A protein surface that mixes exposed hydrophobic side chains with charged ones poses a double problem: a binder has to cover the nonpolar groups without stranding the charges away from water. The target here, a bacterial polymerase beta nucleotidyltransferase domain-containing protein, has such a surface. The binder is a 92-residue helical miniprotein.

Target sequence: MIALDKHGMECAREFNVKAVWIFGSSLEDNSVANDIDLAVEGIPPELFFKFYARLFMALPKPVDLVDLSQDIPIASIIRAKGVNIYER

Starting binder sequence: NFFGKDFKGLTEKELKEILEEFVKIAKKKSLKEALEMKNKAKGKEFKYVELLTMAKGYIKQVKYYKEKGDEKKLKEARRKVLKEFKEVLESN

The two are predicted to dock like this:
Amino acid sequence: MIALDKHGMECAREFNVKAVWIFGSSLEDNSVANDIDLAVEGIPPELFFKFYARLFMALPKPVDLVDLSQDIPIASIIRAKGVNIYER
Amino acid sequence: NFFGKDFKGLTEKELKEILEEFVKIAKKKSLKEALEMKNKAKGKEFKYVELLTMAKGYIKQVKYYKEKGDEKKLKEARRKVLKEFKEVLESN
Repeated sequence: MIALDKHGMECAREFNVKAVWIFGSSLEDNSVANDIDLAVEGIPPELFFKFYARLFMALPKPVDLVDLSQDIPIASIIRAKGVNIYER
Repeated sequence: NFFGKDFKGLTEKELKEILEEFVKIAKKKSLKEALEMKNKAKGKEFKYVELLTMAKGYIKQVKYYKEKGDEKKLKEARRKVLKEFKEVLESN
């Protein structure tokens, strides 16, 4: 499933994150993606690991979460080509 | 044994040891295996899977910051994960 379900949306709201993006193989129409590739923006740094775990517990597939605030090389690609699935 | 332990009043040394054990386990288990553990989890097993998943996130940040040579961020990541581990371990 390409979008966050109800539980994932509740998680994002609870942690008051600015935005969540889905990217990578999760965007492929014809792929059987095994993992959900997510990126988060605007999360307090002391909550990242809890948020990652909470998403993992809430979603039906394994979650791989990256923090866009880390100035990662693929951040611009994620923002340009990923799907914004939650925004505050 | 994780399931038989009382985690209240953890010393800093004990907390670091618990983190390192979860890191060892997290390096060996795939995300798919962790999902299977989540799907079968009951009671305290949810806390175990939560900590395991946090350790997986920590491993990724350590790898990233080691590659950048960013010692400040490595220390910060360790401080953050230890604080979050303590909170989960000491909760009911």

All structures and outcomes are computed predictions, with no laboratory measurement behind them. Each variant is made from, and compared with, the parent sequence, meaning the best design so far. Swaps always refer to the binder. The starting design has no reliably modelled position on the target.

## Variant 1: L35V

L35V: a worse predicted binder. The swap shortens a side chain in the binder's second helix. Neither form settles convincingly on the target, so contacts cannot explain the result, although beta-branched valine generally suits a helix less well than leucine. Leu35 stays.

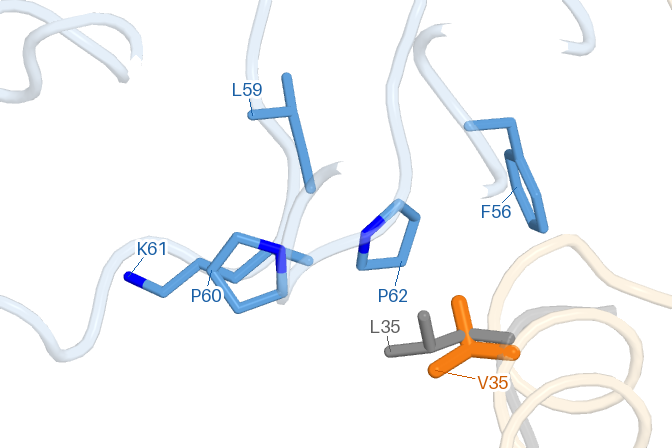
L35V, with the old side chain in gray, the new one in orange, and target residues including Phe56, Lys61 and Pro62 in blue. Only one of the repeated predictions is pictured each time, with dashes for its possible hydrogen bonds; a bond that most other predictions lack is treated as absent in the text.

## Variant 2: L31M

The L31M form of the binder is predicted to grip the target about as tightly. Methionine keeps this second-helix position nonpolar and similar in size, and the binder's placement remains uncertain. The swap is not kept.

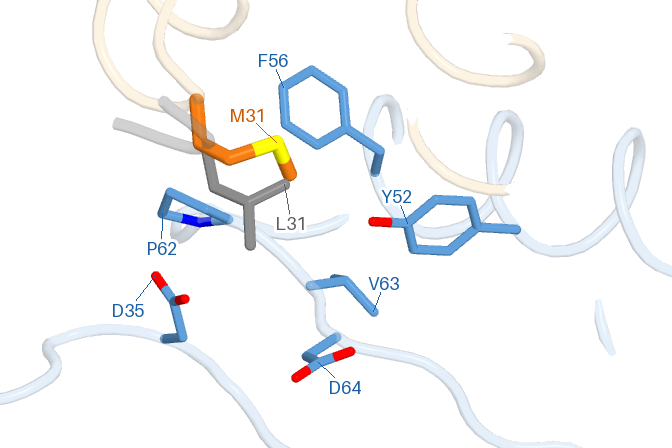
L31M, shown with target residues including Phe56, Pro62 and Asp64.

## Variant 3: G57A

Versus the parent sequence, the G57A variant is expected to be a roughly equal binder. It does take up a defined position, with the new methyl group on its third helix against the target's Phe49 and Tyr52. That contact brings no clear advantage, and the binder keeps Gly57.

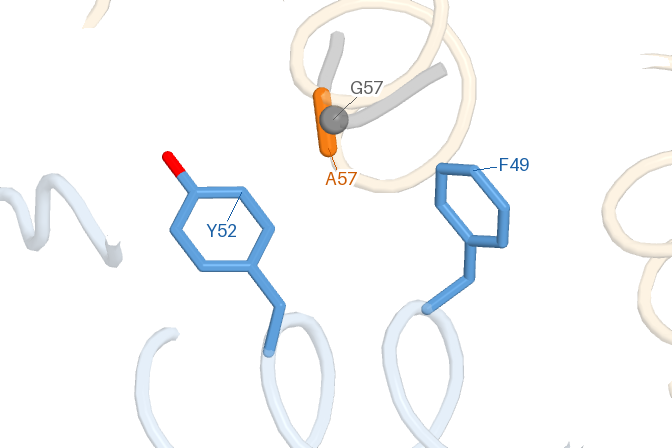
G57A with the target's Phe49 and Tyr52.

## Variant 4: K60A

Predicted binding after K60A is weaker. The binder's third helix loses a long, positively charged side chain, but neither complex is defined well enough to show a lost partner. Lys60 is retained.

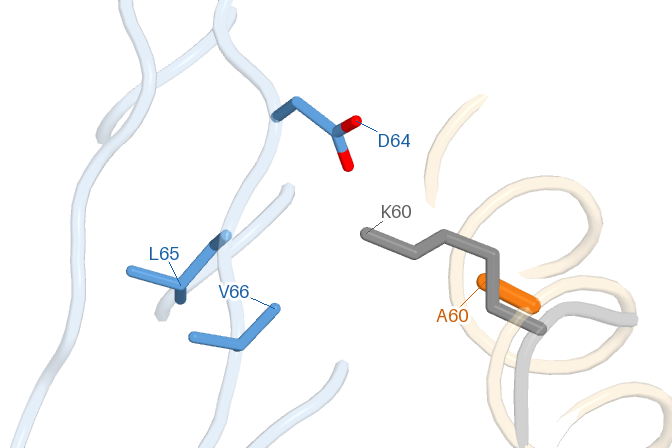
K60A with the target's Asp64, Leu65 and Val66.

## Variant 5: V49L

V49L gives a worse binder in the prediction. Leucine adds a carbon and moves the branch point of this third-helix side chain. With both placements uncertain, the cause is unresolved, and the starting design remains the parent sequence.

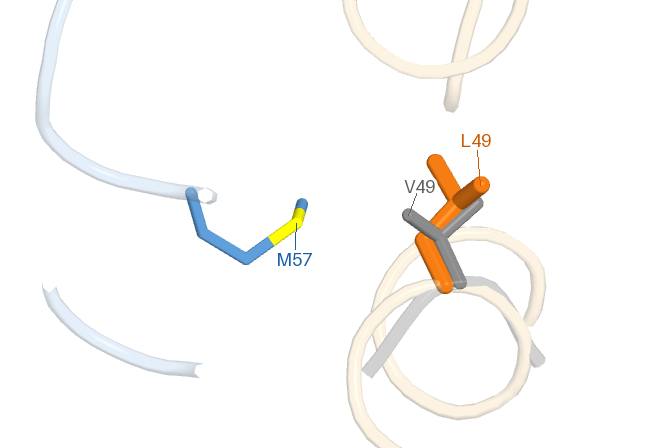
V49L with the target's Met57.

## Variant 6: F46A/K80N

The F46A/K80N form is predicted to grip the target far more tightly, and it adopts a defined position where the parent sequence has none. Ala46, in the binder's third helix, only grazes the target's Met57. Asn80, in the fourth helix, rests against the target's loop residues Pro45 and Glu46.

Removing a bulky ring or replacing a long cation with a compact amide could each let the helices seat better, and this variant cannot separate the two. Both swaps are carried forward.

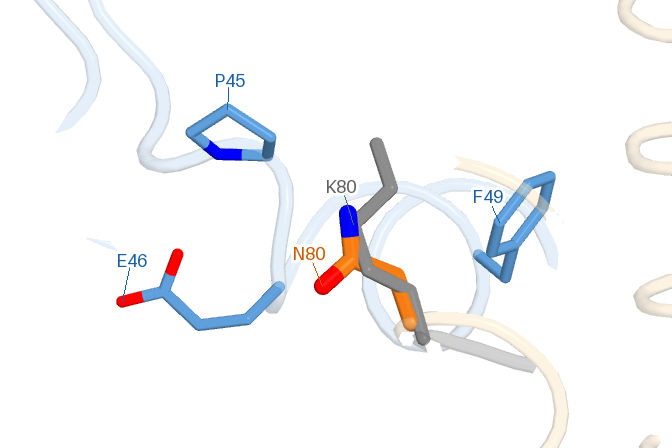
The K80N swap with the target's Pro45, Glu46 and Phe49.

## Variant 7: A34Y

Against the new parent sequence, A34Y is predicted to bind about equally well. Alanine and tyrosine both meet the target's Phe56 from the second helix. Binder Lys73 gains a hydrogen bond to target Gln70 and binder Glu87 reaches target Lys50, while binder Leu35 loses target Lys61. These shifts may offset one another, and the swap is set aside.

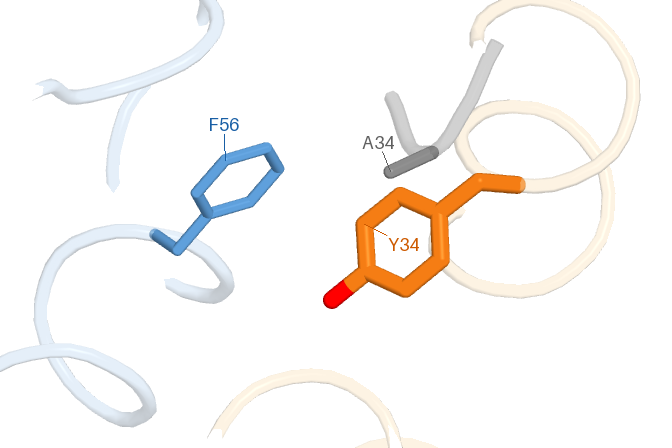
A34Y with the target's Phe56.

## Variant 8: K38I/N80R

Computed binding after K38I/N80R is far weaker, and the binder no longer has a reliable placement. In the parent sequence, second-helix Lys38 lies against the target's Phe56 and Met57 and hydrogen-bonds to the backbone of target Phe56 and Leu59. An isoleucine side chain cannot make those bonds, and arginine may fit poorly where binder Asn80 meets target Pro45 and Glu46. Either swap could be responsible, and neither is kept.

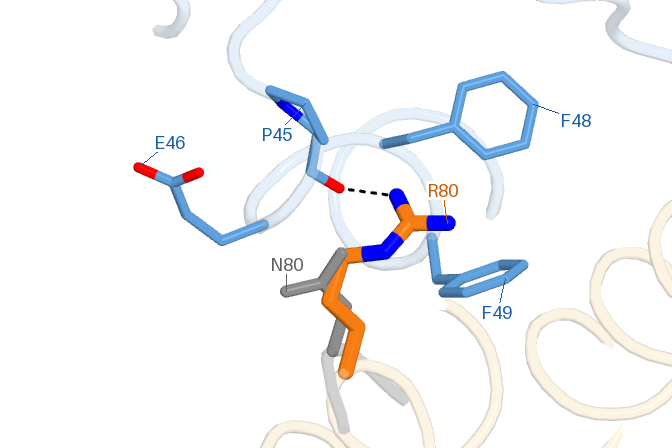
The N80R swap with the target's Pro45, Glu46, Phe48 and Phe49.

## Variant 9: E84L

E84L: a far worse predicted binder. Glu84, in the binder's fourth helix, touches the target's Glu46, Leu47, Phe49 and Lys50 and hydrogen-bonds to the backbone of the last two. Leucine keeps only nonpolar contact with that pair. The carboxylate probably caps the start of a target helix, where exposed backbone NH groups need an acceptor. Glu84 stays.

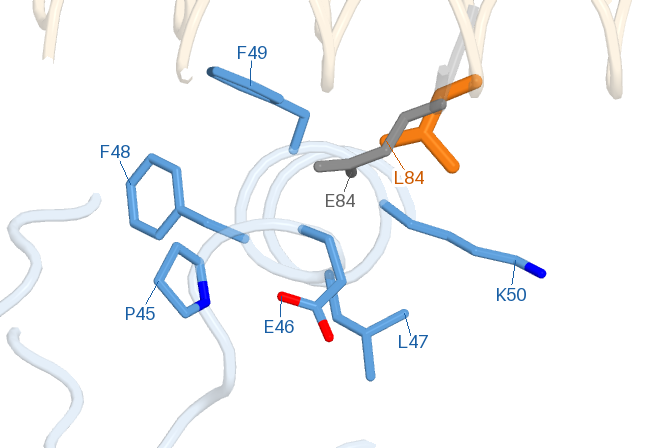
E84L with the target segment from Pro45 to Lys50.

## Variant 10: E50M

The E50M form is expected to hold the target more tightly. Both side chains reach from the third helix to the target's Ala53 and Met57, and methionine plausibly covers this nonpolar patch without the cost of burying a charge. Binder Leu31 also gains contact with target Asp64, and binder Asn80 with target Phe49. E50M joins the parent sequence.

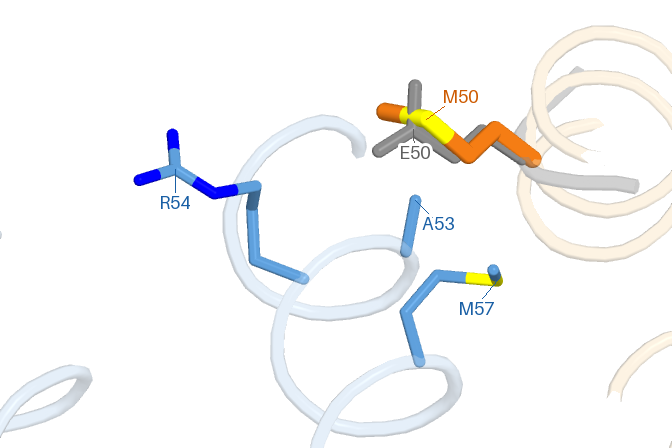
E50M with the target's Ala53, Arg54 and Met57.

## Variant 11: K38V

Versus the parent sequence, K38V is predicted to be much the weaker binder. Lysine's backbone hydrogen bonds to target Phe56 and Leu59 disappear, and the short valine makes no lasting contact. The binder's Leu31, Ala34 and Leu35 also lose their respective contacts with target Asp64, Phe56 and Lys61. Lys38 therefore appears to anchor the binder's second helix, and it is retained.

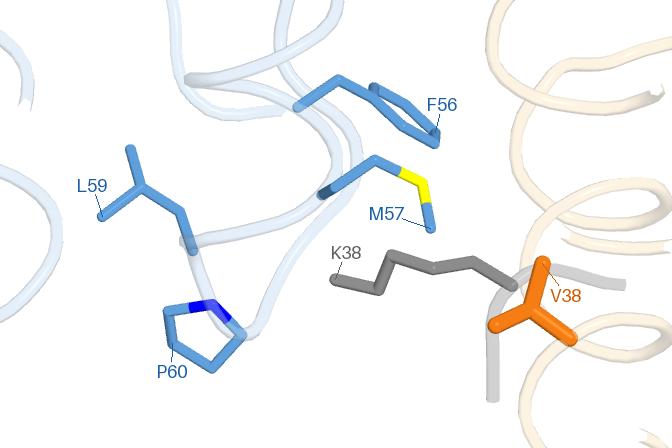
K38V with the target's Phe56, Met57, Leu59 and Pro60.

## Variant 12: Q61G

Modelled binding after Q61G is far weaker. Gln61, in the binder's third helix, lies against the target's Phe48 and Phe49, whereas glycine merely brushes target Gln70. Binder Val49 also loses target Phe56, and binder Met50 loses target Ala53. Glycine likely uncovers the aromatic rings and may loosen the helix. Gln61 stays.

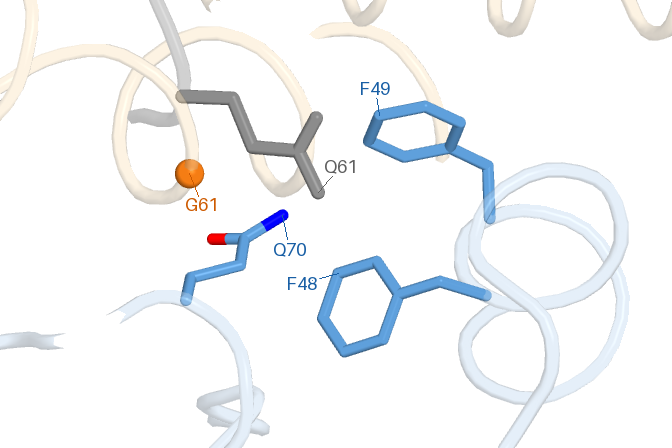
Q61G with the target's Phe48, Phe49 and Gln70.

## Variant 13: Y58F

Y58F yields a worse predicted binder. The third-helix ring meets the target's Phe49 with or without its hydroxyl, so the contacts do not explain the loss. The binder keeps Tyr58.

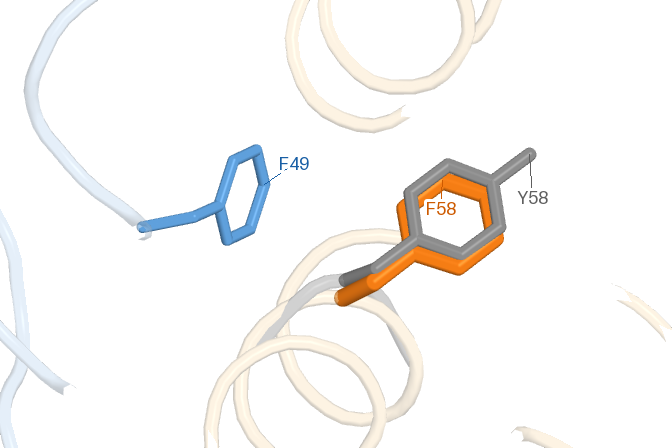
Y58F with the target's Phe49.

## Variant 14: A34I

The A34I form is predicted to grip the target more tightly. Isoleucine keeps the second-helix contact with the target's Phe56. Since tyrosine brings no gain here in an earlier parent sequence, a compact aliphatic shape seems to matter more than bulk alone.

Elsewhere, binder Met50 gains target Arg54, binder Met54 gains target Lys50, and binder Val49 leaves target Phe56. Binder Asn80 trades target Phe49 for Pro45. A34I is carried forward.

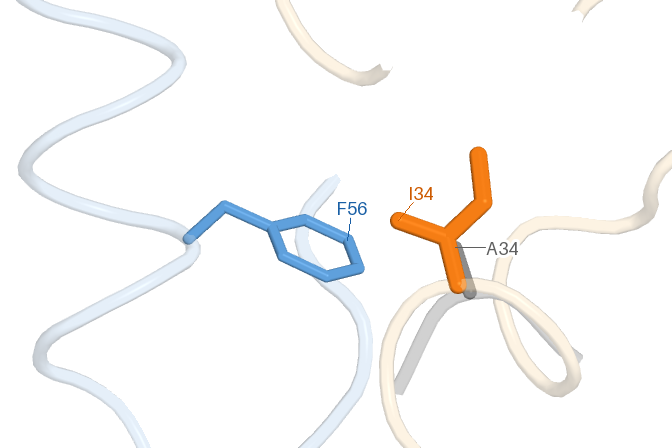
A34I with the target's Phe56.

## Variant 15: A46F

Compared with the parent sequence, A46F is expected to bind about as well. The binder's Ala46 only skims target Met57, and the restored phenylalanine finds no steady partner. This points to K80N as the main source of the F46A/K80N gain, although the background has since changed. Ala46 stays.

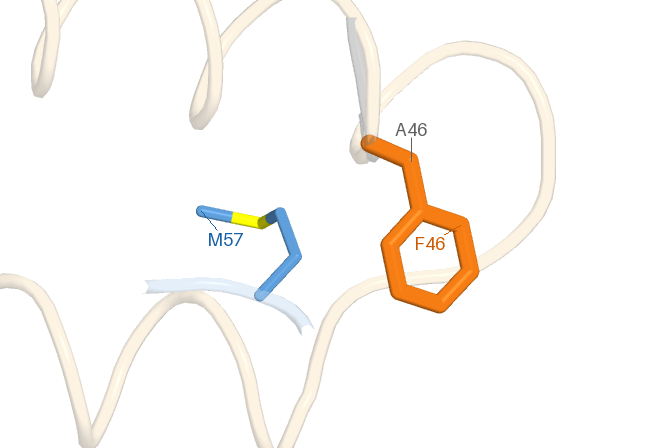
A46F with the target's Met57.

## Variant 16: L31N

Predicted binding after L31N is weaker. Leu31, in the binder's second helix, rests on target Phe56 and Asp64. Asparagine instead hydrogen-bonds to target Asp35 and Asp64 and touches Pro62. Binder Lys68 gains a hydrogen bond to the backbone of target Asp71, while binder Met54 loses target Ala53. The new bonds, which compete with water, apparently fail to repay the lost nonpolar contact, and the swap is not kept.

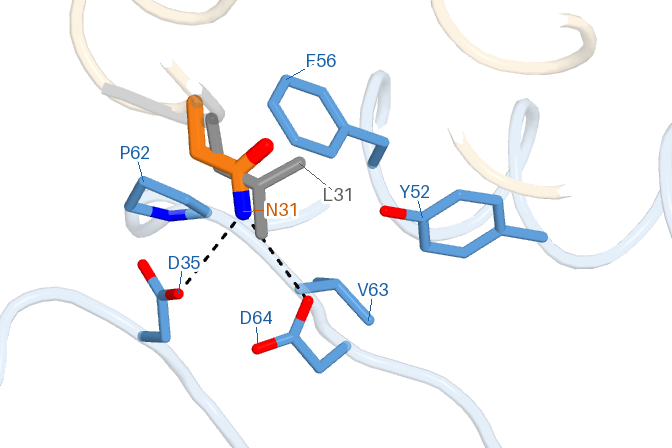
L31N with target residues including Asp35, Phe56, Pro62 and Asp64.

## The resulting design

The best design carries A34I/F46A/E50M/K80N. It is predicted to bind far better than the start, with a confidently modelled interface.

Final binder sequence: NFFGKDFKGLTEKELKEILEEFVKIAKKKSLKEILEMKNKAKGKEAKYVMLLTMAKGYIKQVKYYKEKGDEKKLKEARRNVLKEFKEVLESN

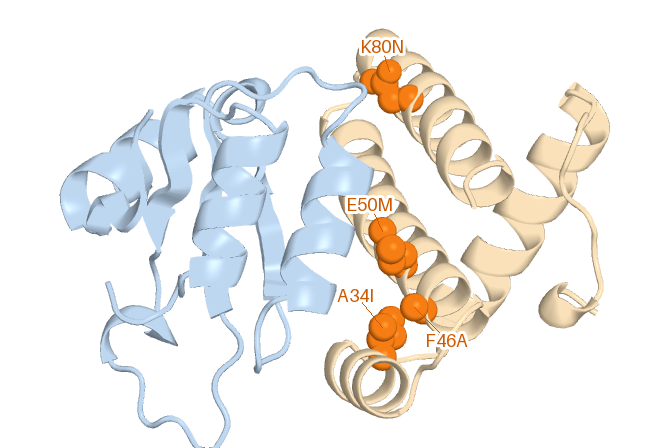
The final complex, with the target in pale blue, the binder in pale orange, and side chains that differ from the start as orange spheres.

## What the target asks of a binder

The predictions favor nonpolar cover over the target helix that runs through Phe49, Ala53, Phe56 and Met57. The binder's aliphatic Leu31, Ile34 and Leu35 gather around target Phe56, and its Met50 covers target Ala53 and Met57, with binder Thr53 alongside. The binder's Met54, Tyr58, Gln61 and Val81 surround target Phe49.

They also favor polar anchors to the target backbone at both ends of that helix: a long hydrogen-bond donor, Lys38, and an acceptor, Glu84. A compact, neutral asparagine appears to suit binder position 80. Salt bridges join binder Lys60 to target Asp64, which may explain the cost of K60A, and binder Glu87 to target Lys50.

The predictions weigh most heavily against nonpolar replacements for either anchor and against glycine at binder position 61. They also disfavor Asn31, Val35, Leu49, Glu50 and Phe58 in the binder, and possibly long cations at position 80, which are compared only in paired swaps. Aromatic bulk at binder position 34 or 46 brings no predicted benefit over alanine.